Mutating a nanobody against a multiubiquitin domain-containing protein

A leucine on a loop, next to a stretch of strands bearing both hydrophobic and charged side chains, marked the binding site on this multiubiquitin domain-containing protein from Burkholderiales. The binder was a nanobody. Nothing was measured: the structures were predicted, and each mutation's effect was inferred from how the modelled interface was rated.

Target sequence: MSTQQPSQGAAEHRPPPHPHPVQYEIFVNGKPRKYHHEQISYEDVVRLAFPEGPFDILYTVAFANLHGHDGTLAPGQSTAVHNGMEFRVRKTNRS

Starting nanobody: QVQLVESGGALVQPGGSLRLSCAASGFTVSNNLMRWYRQAPGKEREWVAGMNAGGDLTSYEDSVKGRFTISRDDARNTVYLQMNSLKPEDTAVYYCNVFLDRSYWGQGTQVTVSS

Backbone model:
């Protein structure tokens, strides 16, 4: 009597939430990016701005929308994504 | 040194047109999110229009849609707000805005639409 192996995930049964619109155009430090998720984290933005790191230092992450409502992200925080959103990422001077 | 200088505000009659200019220095308008805001007496500053860094996406506050157009001239490093079909409700100080490491503002230009 054979038993099935537990543990392996099935193929994806539902894609990630479909963006509305299909995808977003955002800007990170002035460079255009396509983004497919409704939320973006501090960590995601930092990796877009500085793909090679370093990732063990603190960055400032600020954002603005076409419609206003500027804000910031701290490590572990996320924000909703909107078309035309601008992110500014800078290394802190504390190293 | 980031600087924004608005100009072109004037007294106009209802139904008139005006073009505001925002001359920028210390940064390049074509690489940045640029916005127009306005503040009427006794009211909070409100968003009017925005243009993304690429220049290919614009957005407008509902009350100005179809009447106002944001544009830019990259060679002159200048952003414009073309205002048509002006109404007394459009009377305000108009401010140019750029988002860099934070928001920067100009000193504003007064638009007055007399009824």
């Amino acid at each position: 009597m054979s038993t099935q192996q537990p543990s392996q995930g099935a193929a994806e049964h539902r894609p990630p939430p479909h963006p509305h619109p299909v995808q977003y155009e955002i800007f990170v430090n002035g460079k255009p990016r396509k983004y497919h998720h409704e939320q973006i984290s501090y960590e995601d933005v930092v990796r877009l701005a500085f793909p090679e790191g370093p990732f063990d230092i603190l960055y400032t992450v600020a954002f603005a929308n076409l419609h206003g409502h500027d804000g910031t992200l701290a490590p572990g925080q996320s924000t909703a994504v909107h078309n035309g959103m601008e992110f500014r990422v800078r290394k802190t001077n504390r190293s | 040194q980031v600087q924004l200088v608005e100009s072109g505000g004037a007294l106009v009659q209802p139904g008139g047109s005006l073009r505001l200019s925002c001359a920028a220095s210390g940064f390049t308008v074509s690489n940045n999110l640029m916005r127009w805001y306005r503040q009427a007496p006794g009211k909070e500053r409100e968003w009017v229009a925005g243009m993304n860094a690429g220049g290919d996406l614009t957005s407008y506050e509902d009350s100005v849609k179809g009447r106002f157009t944001i544009s830019r001239d990259d060679a002159r490093n200048t952003v414009y707000l073309q205002m048509n079909s002006l109404k007394p409700e459009d009377t305000a100080v108009y401010y140019c805005n750029v988002f860099l490491d934070r928001s920067y503002w100009g000193q504003g230009t007064q638009v007055t639409v007399s009824s």

Numbering ran sequentially along each chain, without an antibody scheme. The loop leucine was target L66, and the strands carried F27, A62, A64, D70, R88 and R90. Each step was made on, and compared with, the best design so far, called the working design.

Step 1 was R35S. The nanobody's CDR1 arginine had formed a salt bridge with target D70, hydrogen-bonded to the N65 backbone and lain against L66. The predicted effect was strongly negative. No reliable pose emerged, probably because serine has neither the reach nor the charge for those contacts.

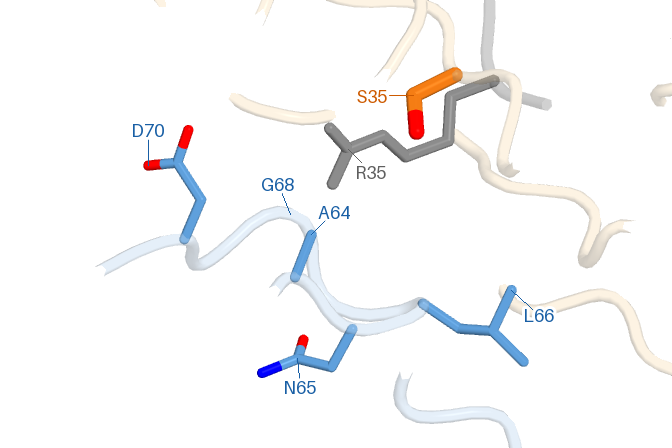
R35S near target N65, L66 and D70, with the old side chain gray, the new one orange and target residues blue. Throughout, dashed lines are the polar contacts of just the one model drawn; a bond that most other predictions lack is treated as absent in the text.

Step 2 combined R35G with G54Y and S59F in CDR2, where G54 had grazed target F27 and S59 had rested on L66. The set was computed to be very unfavorable, and the nanobody could not be placed with confidence. Losing the arginine may have been enough, obscuring any effect of the aromatics.

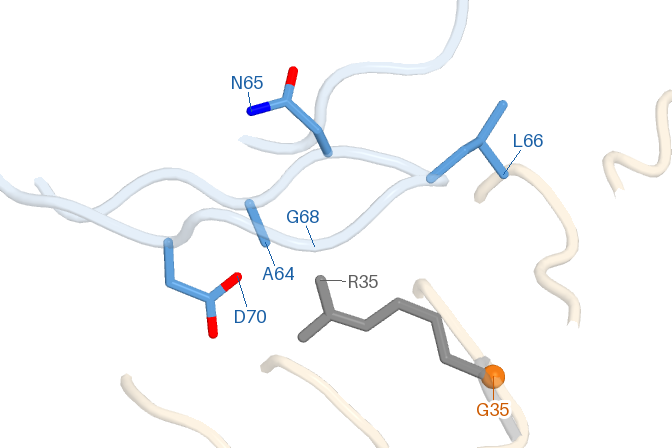
R35G beside target N65, L66 and D70.

Step 3 paired N32D in CDR1 with N52L in CDR2. These asparagines had, respectively, hydrogen-bonded to target R88 and contacted F27. The variant was a far poorer predicted binder, with no dependable pose. Aspartate near arginine and leucine near phenylalanine both look chemically reasonable, and the cause remained unclear.

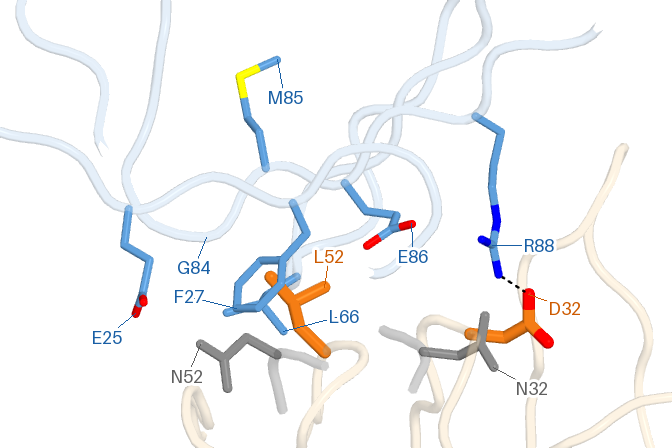
N52L and N32D with target F27, E86 and R88.

Step 4 made R35N, L57V and D101Y. Besides R35's contacts, this involved CDR2 L57, which had touched target L66 and N83, and CDR3 D101, salt-bridged to R90. The modelled interaction got much weaker and the pose became uncertain. Asparagine is polar but short and neutral, so it probably could not replace arginine; the other mutations could not be judged separately.

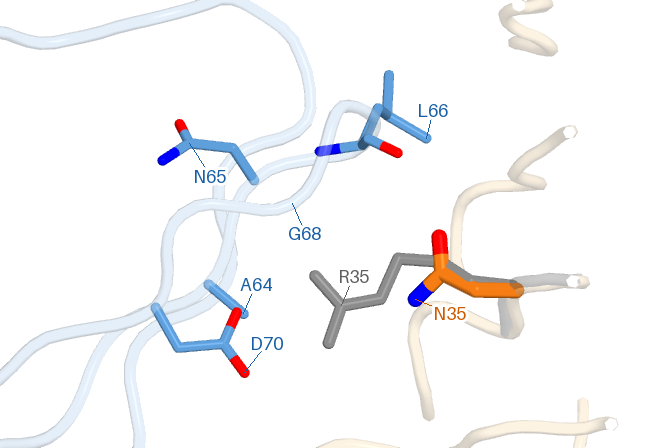
R35N beside target N65, L66 and D70.

In step 5, L33Y accompanied R35Q. The CDR1 leucine had sat against target A64, N65, L66 and E86, next to R35's links to N65 and D70. The pair was expected to hurt badly, and again no trustworthy pose was found. Glutamine lacks the charge for a salt bridge, and tyrosine may also have crowded the site.

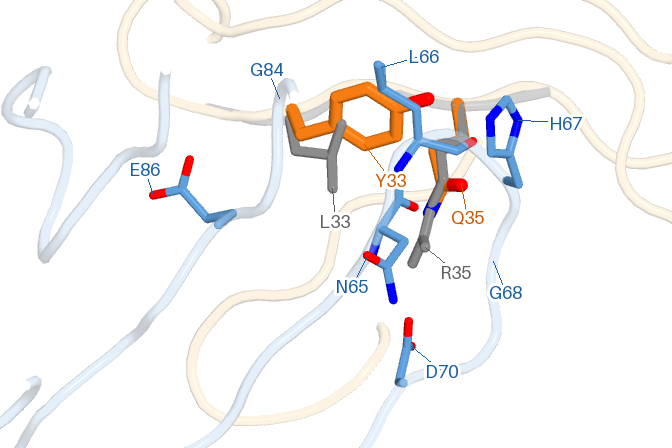
L33Y and R35Q among target N65, L66, D70 and E86.

Step 6 tested S59Y alone, at the serine that had leaned on target L66. It was computed to be unfavorable. The tyrosine found no lasting contact, suggesting that a large ring did not fit where serine had.

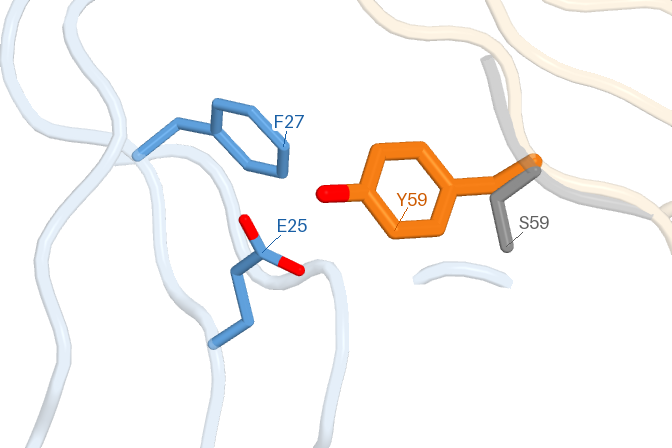
S59Y with target E25 and F27.

Step 7 joined G50D in CDR2 to F99L in CDR3. G50 had only brushed target L66, while F99 had covered A62, F63, A64, E86 and R88. The predicted effect was negative. D50 met L66 and hydrogen-bonded to the H67 backbone, but the nanobody's W47 slid from L66 to G68, and L99 no longer reached E86 or R88. Either the displacement or the smaller side chain could have been responsible.

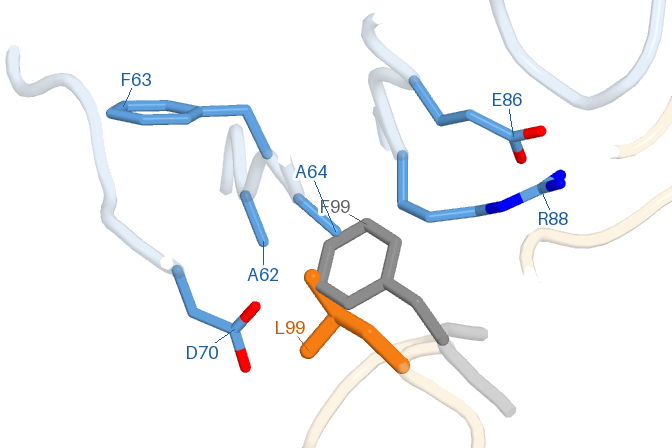
F99L over target A62, F63, A64, E86 and R88.

Step 8, N52S, shortened the asparagine lying against target F27. This gave a better predicted binder and became the working design. Serine still touched F27, so the contacts did not explain the gain; a smaller polar group may have been easier to accommodate beside the ring.

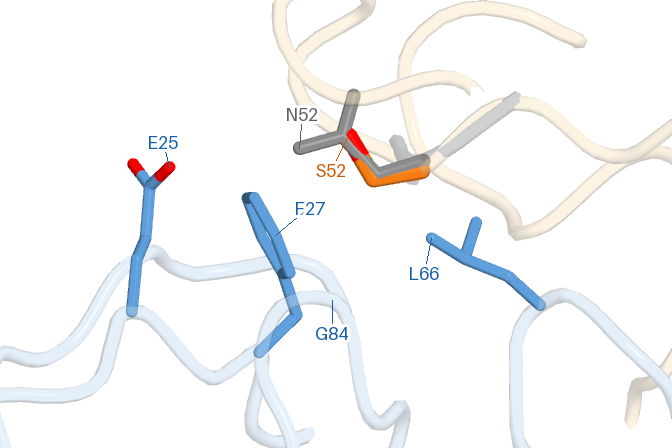
N52S next to target F27.

Step 9 was R35I, at the arginine linked to target N65, L66 and D70. The modelled interaction weakened sharply, leaving no credible pose. Isoleucine could in principle pack against L66, so the arginine's charged, hydrogen-bonding tip was probably what mattered.

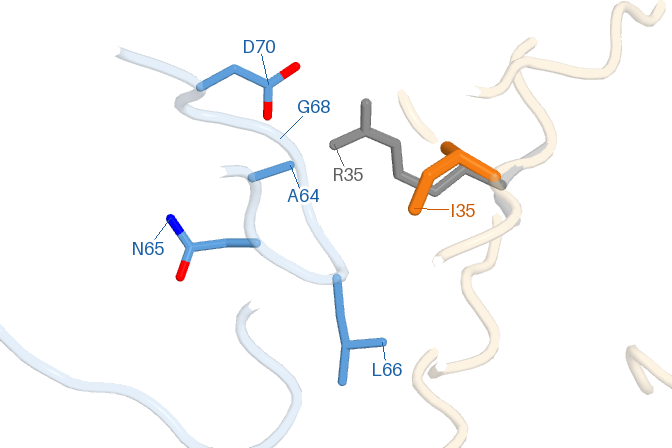
R35I beside target N65, L66 and D70.

Step 10 brought L33T and T58W. L33 had spanned target A64, N65, L66 and E86, and CDR2 T58 had scarcely met L66. Together they were computed to be highly unfavorable. T33 hydrogen-bonded to E86 but left A64 and N65, W58 contacted the target's N-terminal M1 and T3, and the nanobody's N31 lost its bond to R88. The new contacts apparently did not repay the lost ones.

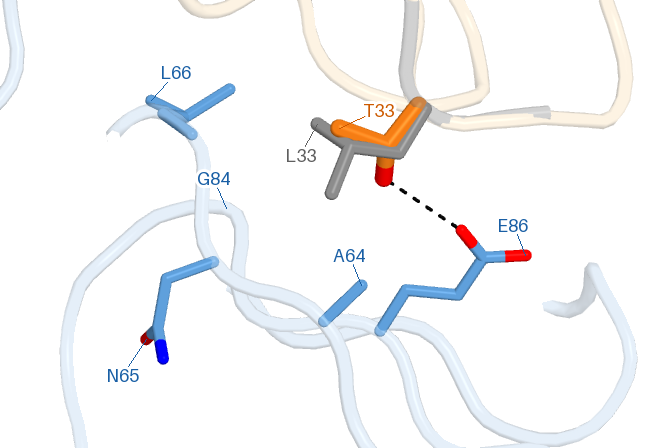
L33T near target A64, N65, L66 and E86.

Step 11 introduced M34I in CDR1 and L100I in CDR3. M34 had made no consistent target contact, and L100 had just grazed R88. The predicted effect was neutral, and the pair was not kept. Neither isoleucine engaged the target more than its predecessor.

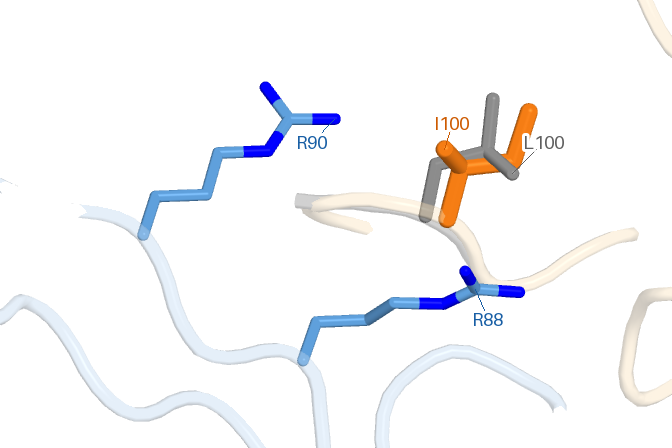
L100I near target R88 and R90.

Step 12 repeated M34I and L100I and added D101F, at an aspartate that now simply rested against target R90. The modelled interaction got stronger, and all three mutations entered the working design. F101 spread across T60, R88, V89 and R90. Since the isoleucines alone had been neutral, phenylalanine probably supplied the gain: a flat ring can lie along the aliphatic stems and guanidinium faces of arginines.

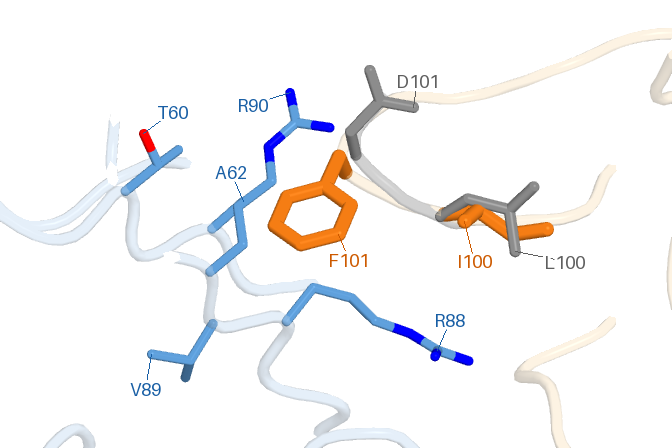
D101F and L100I with target T60, R88, V89 and R90.

Step 13 was G50K, at the glycine that had lightly touched target L66. It was expected to hurt severely. K50 lay on L66 and hydrogen-bonded to the N65 backbone, while the nanobody's R35 lost both those contacts and W47 lost its bond to L66. The lysine seemed to displace its positively charged neighbor without doing the job as well.

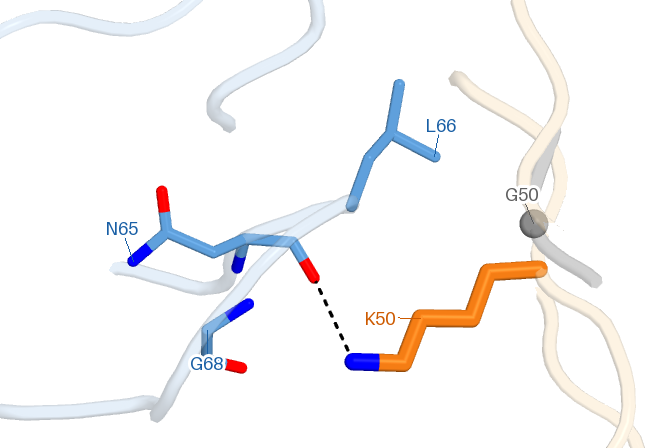
G50K beside target N65, L66 and G68.

Step 14 combined L33I, G54K and F101P. L33 had contacted target A64, N65, L66 and E86, G54 had skimmed F27, and F101 had covered the patch around R88 and R90. The result was a much poorer predicted binder. I33 kept leucine's partners and K54 reached F27, but P101 only brushed A62, and the nanobody's F99 left R88. Uncovering the arginines was a plausible cause, though not an isolated one.

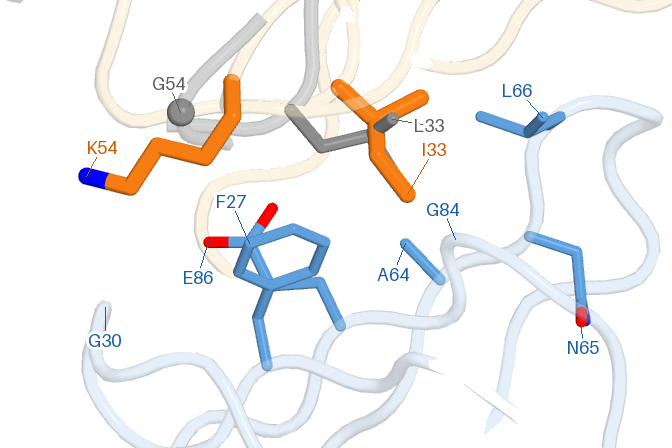
L33I and G54K with target F27, A64, L66 and E86.

Step 15 made D56H and F101D. CDR2 D56 had sat near the like charge of target E25, and F101 on T60, R88, V89 and R90. The combination was computed to be unfavorable. H56 had no stable contact, and D101 formed a salt bridge with R90. In line with step 12, an exposed ion pair seemed worth less than the ring's packing, even with the repulsion at E25 removed.

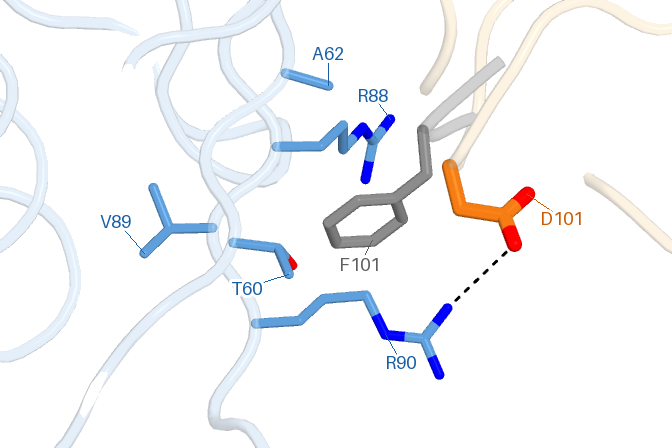
F101D near target T60, R88, V89 and R90.

Step 16 comprised S52G, S59R and F101K, whose original residues had touched target F27, L66 and the arginine patch, respectively. The predicted effect was heavily negative. R59 contacted L66 and hydrogen-bonded to H67, but G52 left F27, and K101 hardly met A62 and R88. Lost packing and a positive charge near the arginines may both have contributed.

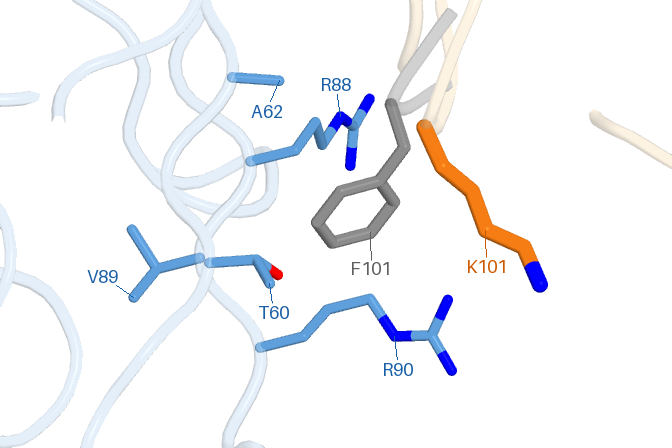
F101K near target A62, R88 and R90.

Step 17 paired G50Q with L57F. G50 had been in marginal contact with target L66, and L57 now lay against E25 and N83. The pair was expected to help and was carried into the working design. The pose shifted: Q50 and the nanobody's L33 met F27, and F57 covered E25, F27 and P32. Binder R35 hydrogen-bonded to the G84 backbone and Y37 to the L66 backbone, while L33 left A64 and L66, and N31 lost its bond to R88. Fuller burial of F27 was a likely reason, though neither mutation could be credited alone.

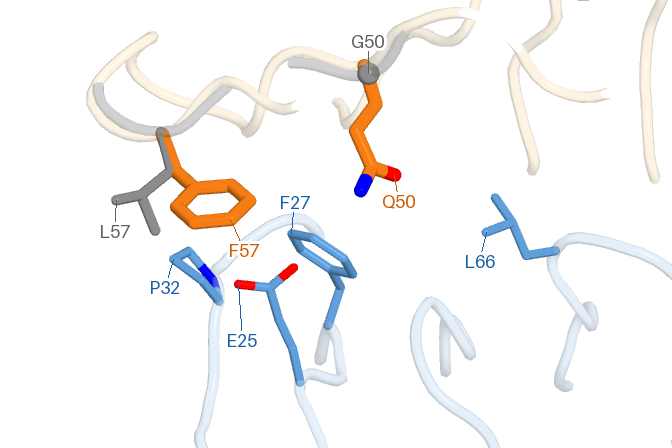
L57F and G50Q with target E25, F27, P32 and L66.

Step 18 was F99P. This phenylalanine had packed against target A62, F63, A64, D70, E86 and R88, with a backbone hydrogen bond to R88. The modelled interaction became far weaker, with no settled pose. Proline removes both the aromatic ring and the backbone NH, and may also have bent CDR3.

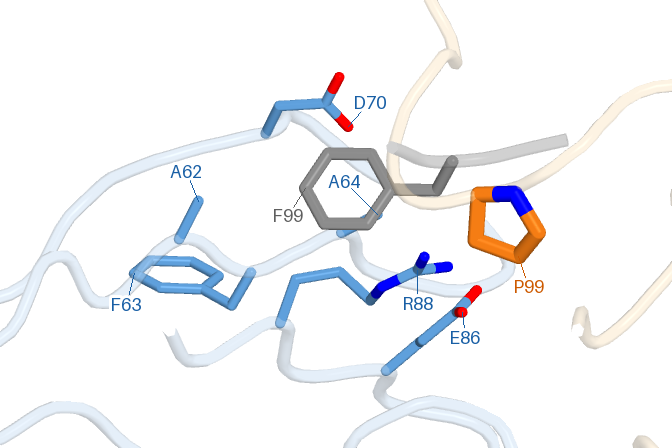
F99P over target A62, F63, A64 and R88.

Step 19 combined F99W, at the same broad contact, with I100L, at a residue that only skirted target R88. The variant was a poorer predicted binder. W99 kept phenylalanine's partners, reached F87 and hydrogen-bonded to D70, but the nanobody's F101 lost T60 and V89, and S103 lost its bond to D70. The larger ring probably disturbed its neighbors.

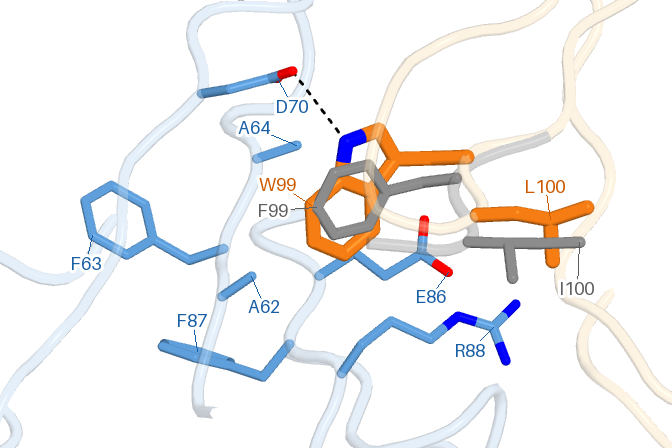
F99W and I100L with target A62, D70, F87 and R88.

The best design overall came from step 17 and carried M34I, G50Q, N52S, L57F, L100I and D101F. It was a far better predicted binder than the start, with a confidently modelled interface.

Final nanobody: QVQLVESGGALVQPGGSLRLSCAASGFTVSNNLIRWYRQAPGKEREWVAQMSAGGDFTSYEDSVKGRFTISRDDARNTVYLQMNSLKPEDTAVYYCNVFIFRSYWGQGTQVTVSS

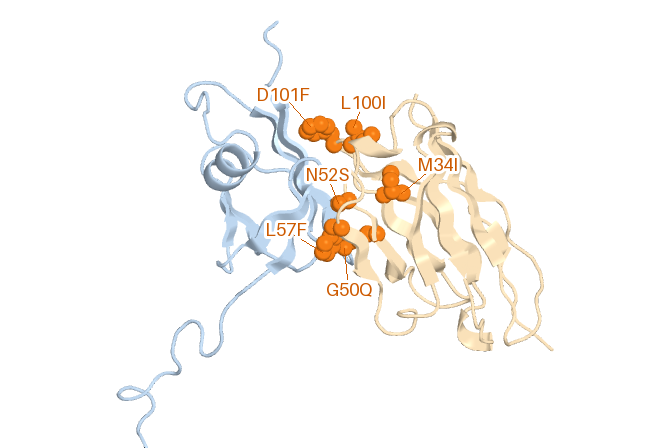
The final complex, with the target pale blue, the nanobody pale orange and side chains that differ from the start as orange spheres.

The predictions favored aromatic cover for the target's strands: binder F99 over A62, F63 and A64, F101 along R88 and R90, and F57 on F27 and P32. Around target F27 they also favored binder L33, a neutral Q50 and a small serine at 52. The target's L66 loop was held by binder R35, Y37 and W47, with supporting hydrogen bonds from binder N32 to R88 and S103 to D70. Every variant lacking R35 lost its pose, although all were tested before the shift in which that arginine exchanged D70 and N65 for the G84 backbone.

The predictions argued against replacing R35, or putting lysine at binder position 50, tyrosine at 59 or proline at 99. Less certainly, since other mutations came along, they disfavored leucine or tryptophan at 99, and a charged residue or proline in place of F101.